Engineer: The target is a type II toxin-antitoxin system RelE/ParE family toxin.

Target sequence: MTYRVVFSPEARDQLDALETHIAGAGSPLTAARYIDAIVTFCENLQTFPERGVPREDLLPGLRLTHYRKRAMIAFRVTGPTVSILGVYYGGQDYAARFLDEPDDAANGEH

Starting minibinder: MEELKRYAAKIVDAIPNLGIRAWLFFKSLIKFGPSKEDVEEAKKNIEELPPEKKKIMKKLMKEFIELYKKEKAKEENQ

Analyst: All structures and binding effects here are predicted from computer models, not measured.

Engineer: Which binds more strongly, the starting binder or a mutant with phenylalanine in place of Trp23?

Analyst: Neither; they look equivalent in the predictions, so the start remains the current lead. The swap shrinks an aromatic side chain in helix 2, but neither version has a reliable placement on the target.

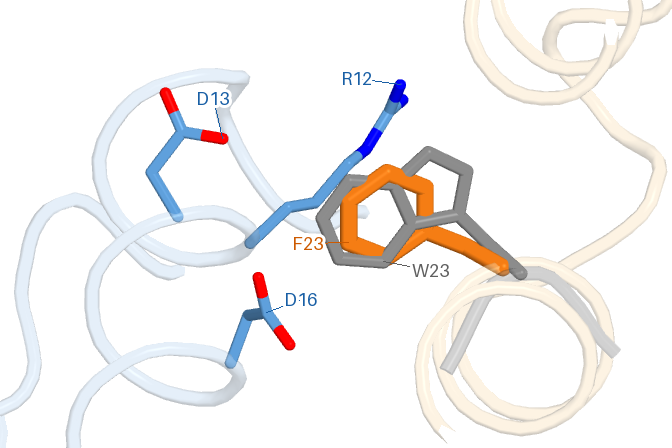
Phenylalanine (orange) in place of binder Trp23 (gray), with target Arg12, Asp13 and Asp16 in blue. The close-ups each come from a single predicted structure, whose polar contacts are dashed; the discussion ignores those that don't recur across predictions.

Engineer: Gain, loss or no change from lysine in place of Arg21?

Analyst: A predicted loss. This helix 2 position stays positive, so arginine's reach or hydrogen bonding may matter, though both poses are too uncertain to tell.

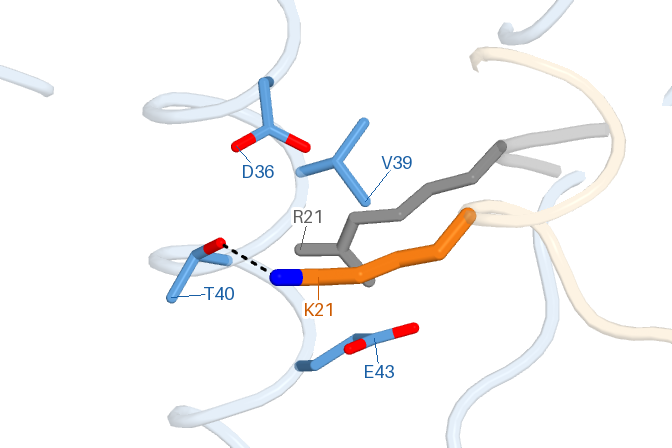
Lysine in place of Arg21, with target Asp36, Val39, Thr40 and Glu43.

Engineer: What happens when the binder carries tyrosine in place of Lys31?

Analyst: Predicted binding deteriorates. Helix 2 trades a flexible, positive side chain for a neutral ring, and the binder still finds no dependable position.

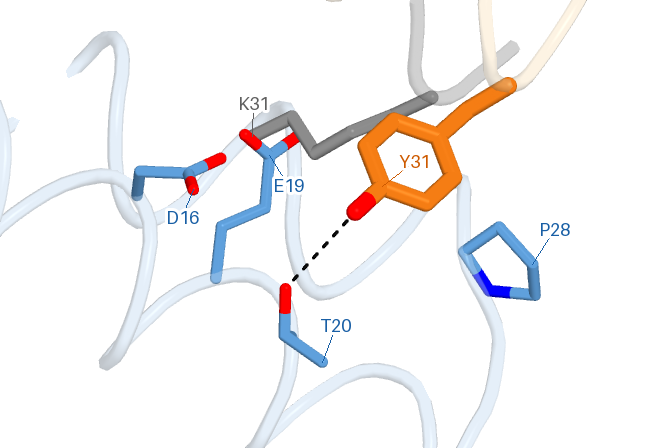
Tyrosine in place of Lys31, with the old binder overlaid on the new pose and target Asp16, Glu19, Thr20 and Pro28 shown.

Engineer: And if we go with valine in place of Phe32?

Analyst: Binding is expected to weaken. Valine offers less nonpolar surface and suits a helix less well, but without a trustworthy pose I can't tie this helix 2 swap to a contact.

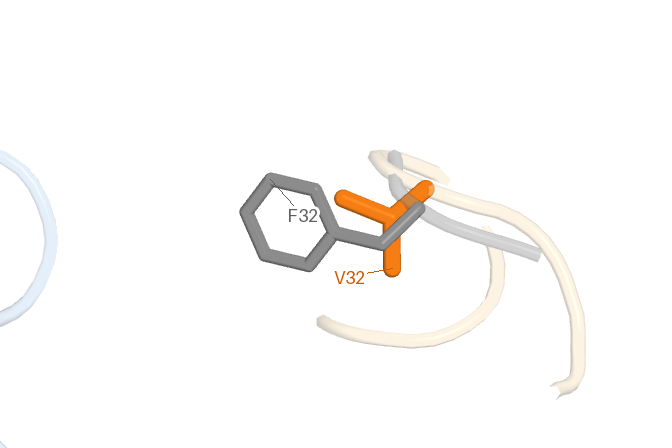
Valine in place of Phe32, with the old binder overlaid on the new pose and no target residue close enough to draw.

Engineer: How does tryptophan in place of Gly19 rank against the current lead?

Analyst: The lead is predicted to bind more strongly. Neither docks convincingly, so I can only suggest that this binder loop has trouble accommodating a bulky ring.

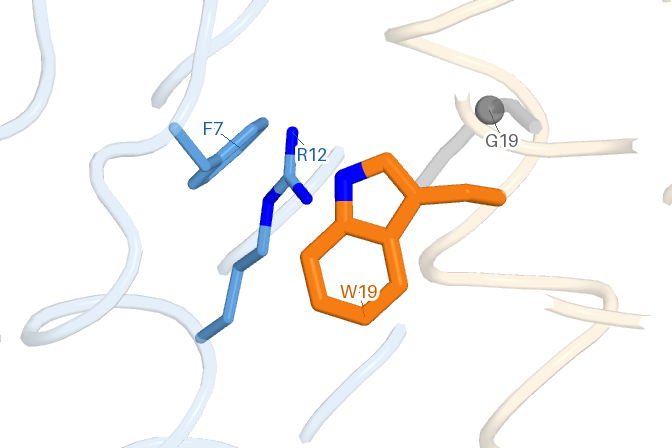
Tryptophan in place of Gly19, with target Phe7 and Arg12.

Engineer: Is phenylalanine in place of Asp38 a gain, a loss or no change?

Analyst: A predicted gain, and this mutant becomes the current lead. Where the pose was uncertain, Phe38 in helix 3 now rests against target Pro28 and Ala32. That nonpolar patch probably suits a ring better than a carboxylate, which is costly to take out of water.

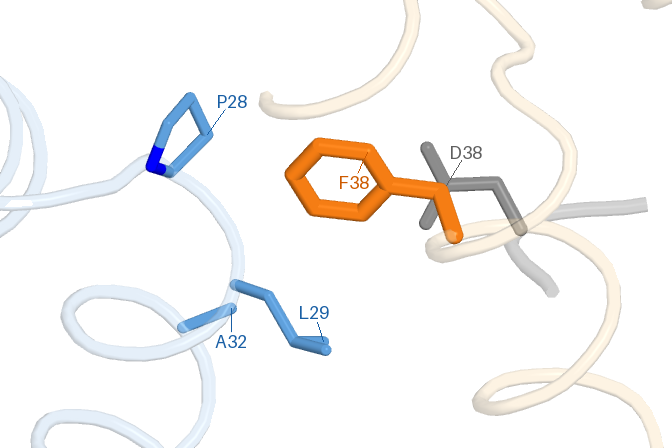
Phenylalanine in place of Asp38, with target Pro28, Leu29 and Ala32.

Engineer: What happens when that lead carries lysine in place of Glu48?

Analyst: Modelled binding stays level, so Glu48 stays. Neither residue keeps up a contact with the target from this part of helix 3, which may be why reversing the charge matters little.

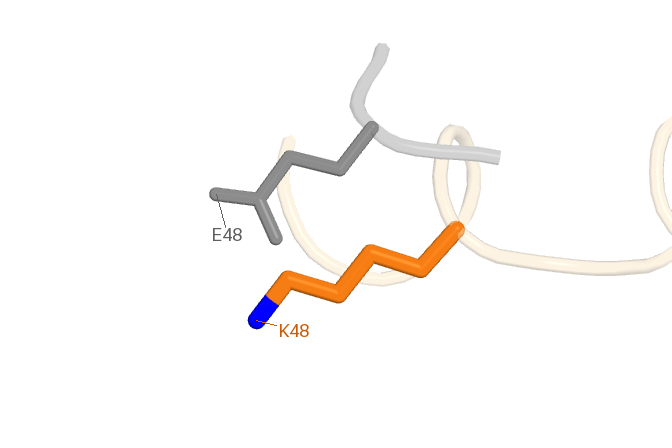
Lysine in place of Glu48, with no target residue near enough to show.

Engineer: What if we go with leucine in place of Phe32?

Analyst: Predicted binding gets weaker. In the lead, Phe32 lies against target Glu19, Ala23 and Pro28; with leucine, the pose becomes uncertain again. Since valine also fared worse, the broad ring seems to supply something that hydrophobicity alone doesn't.

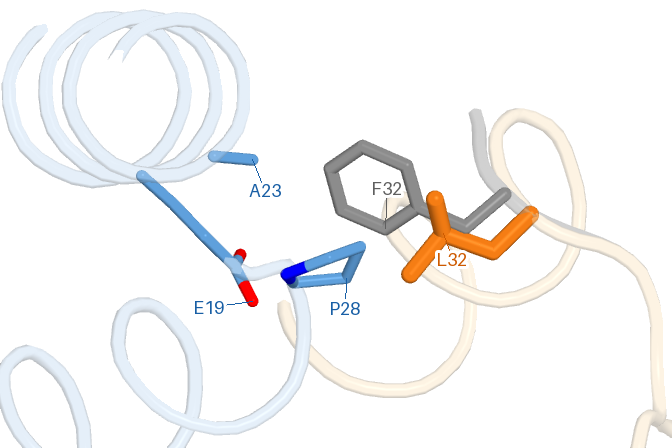
Leucine in place of Phe32, with target Glu19, Ala23 and Pro28.

Engineer: Which is stronger, the current lead or a mutant with glutamate in place of Tyr7?

Analyst: The mutant appears stronger in the predictions, so Glu7 joins Phe38. Neither residue at this helix 1 position steadily touches the target. Elsewhere, binder Leu18 gains a backbone hydrogen bond to target Arg12, while binder Lys27 loses its salt bridge to target Asp16. The benefit may be indirect, through how the binder sits.

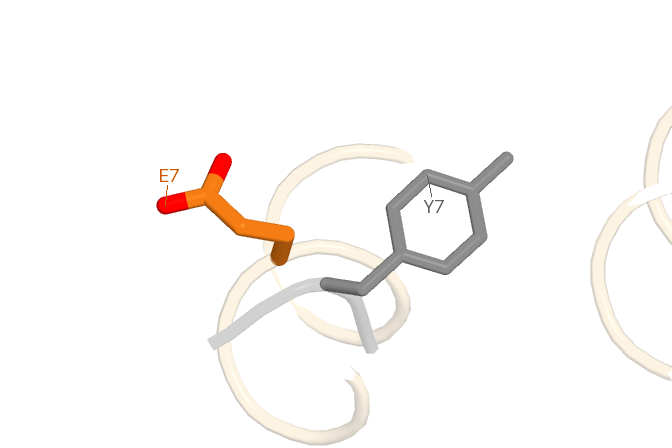
Glutamate in place of Tyr7, with the old binder overlaid on the new pose and no target residue within drawing range.

Engineer: Gain, loss or no change from serine in place of Phe25?

Analyst: A large predicted gain, and Ser25 is carried forward. The contacts don't explain it: this helix 2 position has no lasting target contact before or after, and the new approach of binder Glu41 to target Asp36 brings like charges together. Removing the ring might let the binder's helices settle differently.

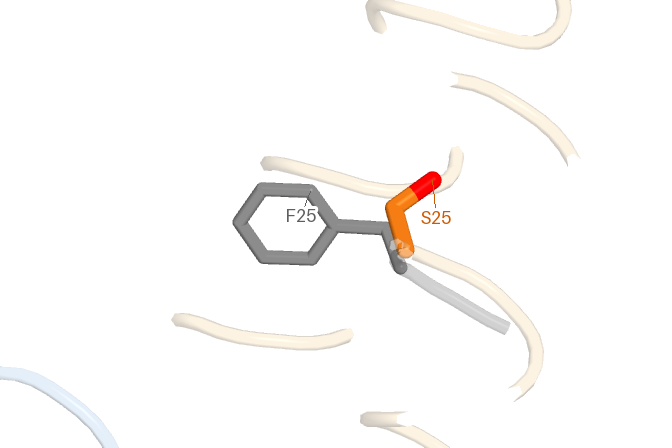
Serine in place of Phe25, with no target residue close enough to draw.

Engineer: What happens when the binder carries valine in place of Ile20?

Analyst: Binding is expected to stay level, so the lead keeps Ile20. From helix 2, isoleucine nestles against target Phe7, Arg12 and Val39. The shorter valine lets go of Val39, but the remaining packing apparently suffices.

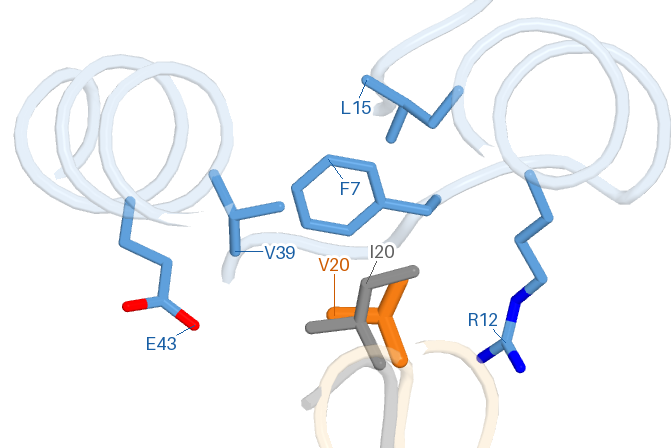
Valine in place of Ile20, with target Phe7, Arg12, Leu15, Val39 and Glu43.

Engineer: And if we go with valine in place of Leu29?

Analyst: Predicted binding is roughly unchanged, and the lead stands. Neither side chain consistently engages the target from this helix 2 position, so a modest trim probably costs the interface little.

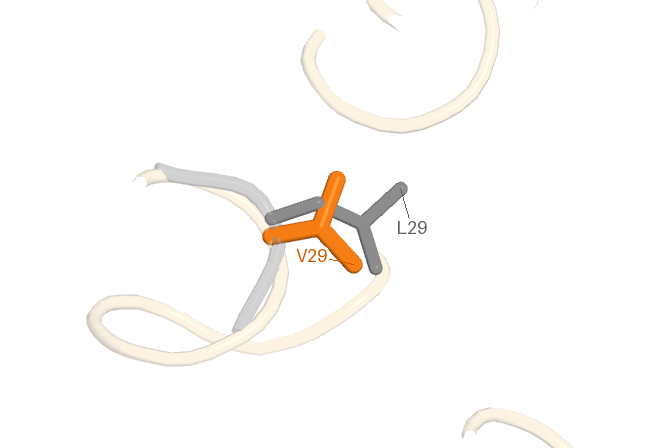
Valine in place of Leu29, with no target residue near enough to show.

Engineer: Rank aspartate in place of Phe32 against the current lead.

Analyst: The lead is predicted to bind more strongly. Aspartate still touches target Pro28, but gives up the ring's packing against Glu19 and Ala23 and puts a negative charge beside that glutamate. Binder Leu24 picks up contact with target Asp16, while binder Leu18 loses its hydrogen bond to target Arg12. Losing the ring is the likely common cost with valine and leucine, and repulsion may add to it here.

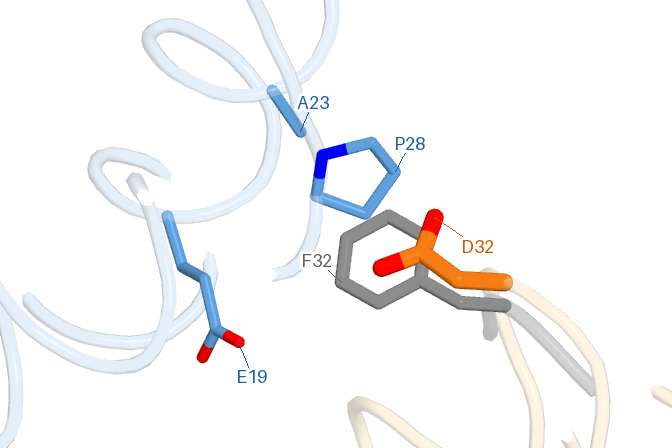
Aspartate in place of Phe32, with target Glu19, Ala23 and Pro28.

Engineer: Does lysine in place of Ile20 bring a gain, a loss or no change?

Analyst: A computed loss. Lysine keeps contact with target Phe7 and Val39 and adds packing and a salt bridge with Glu43. But it no longer lies against target Arg12, and binder Leu18's hydrogen bond to that arginine goes too. Valine kept both, which suggests that holding Arg12 is worth more than the new ion pair.

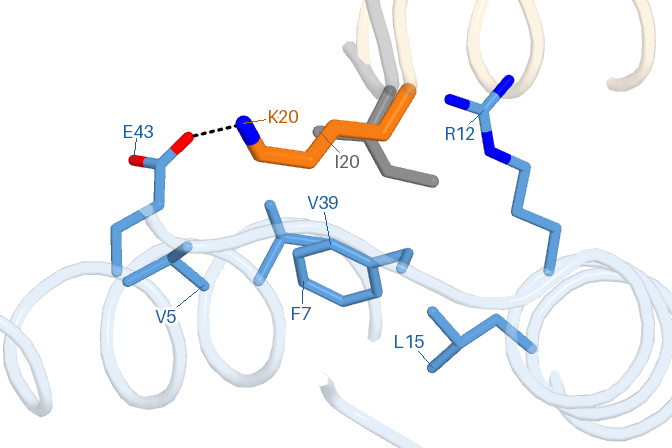
Lysine in place of Ile20, with target Phe7, Arg12, Val39 and Glu43 among the residues shown.

Engineer: What happens when the binder carries serine in place of Gly19?

Analyst: Modelled binding holds level, and Gly19 stays. Both residues only graze target Arg12. The loop seems to accept a small side chain, whereas tryptophan, tried on the starting binder, may have been too big.

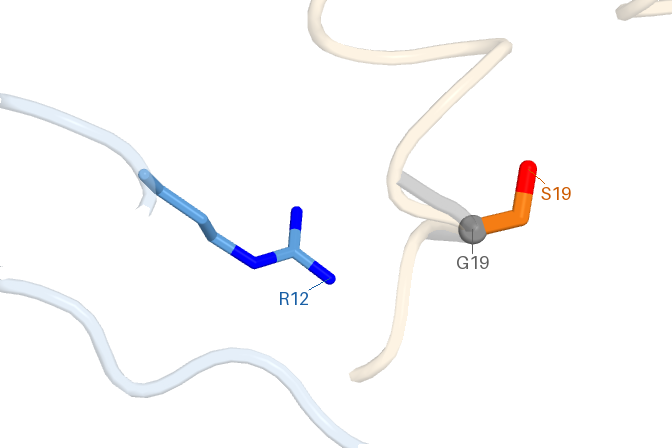
Serine in place of Gly19, with target Arg12.

Engineer: What if we go with methionine in place of Trp23?

Analyst: The prediction is roughly unchanged, so Trp23 remains. Tryptophan leans on target Arg12 and Asp16, methionine only on Arg12. Binder Leu24 gains contact with target Asp16, perhaps compensating, while losing target Ile35.

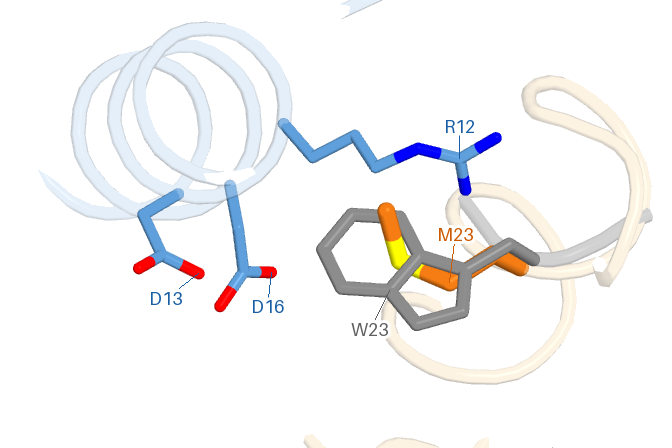
Methionine in place of Trp23, with target Arg12, Asp13 and Asp16.

Engineer: Which binds more strongly, the current lead or a mutant with tyrosine in place of Glu37?

Analyst: Neither; they are predicted to be about equal, and the lead is kept. Both side chains meet target Leu29 from helix 3, and the ring apparently adds little there.

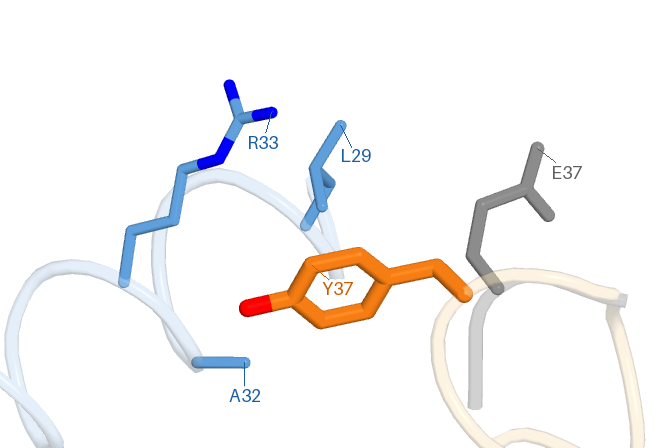
Tyrosine in place of Glu37, with target Leu29, Ala32 and Arg33.

Engineer: Which design is best overall?

Analyst: The one with glutamate in place of Tyr7, serine in place of Phe25 and phenylalanine in place of Asp38. It has a confidently modelled interface and is predicted to bind far better than the start.

Its sequence: MEELKREAAKIVDAIPNLGIRAWLSFKSLIKFGPSKEFVEEAKKNIEELPPEKKKIMKKLMKEFIELYKKEKAKEENQ

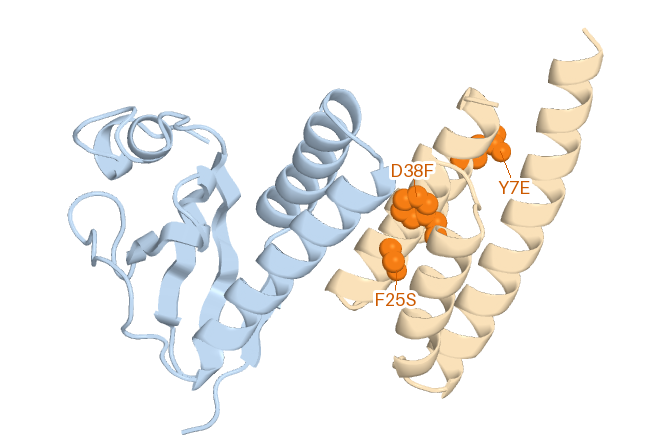
The whole final complex, with the target pale blue, the binder pale orange and the side chains that differ from the start as orange spheres.

Engineer: So what does this target want from a binder?

Analyst: The predictions favor aromatic rings around target Pro28: binder Phe32, which also covers target Glu19 and Ala23, and binder Phe38, which reaches target Ala32. They also favor a branched nonpolar residue at binder position 20, against target Phe7 and Arg12, with binder Leu18's backbone hydrogen bond to that arginine intact. Binder Leu24 adds packing against target Leu15 and Ile35.

Long, positive side chains suit the acidic patches. Binder Arg21 forms salt bridges with target Asp36 and Glu43 and a hydrogen bond with Thr40. Binder Lys31 pairs with target Asp16 and Glu19 and hydrogen bonds to Thr20. Away from the interface, the predictions prefer glutamate at binder position 7 and especially serine at 25, while positions 23, 29, 37 and 48 tolerate the swaps tried.

In the binder, they argue against tryptophan at 19, lysine at 20 or 21, tyrosine at 31, and giving up the ring at 32.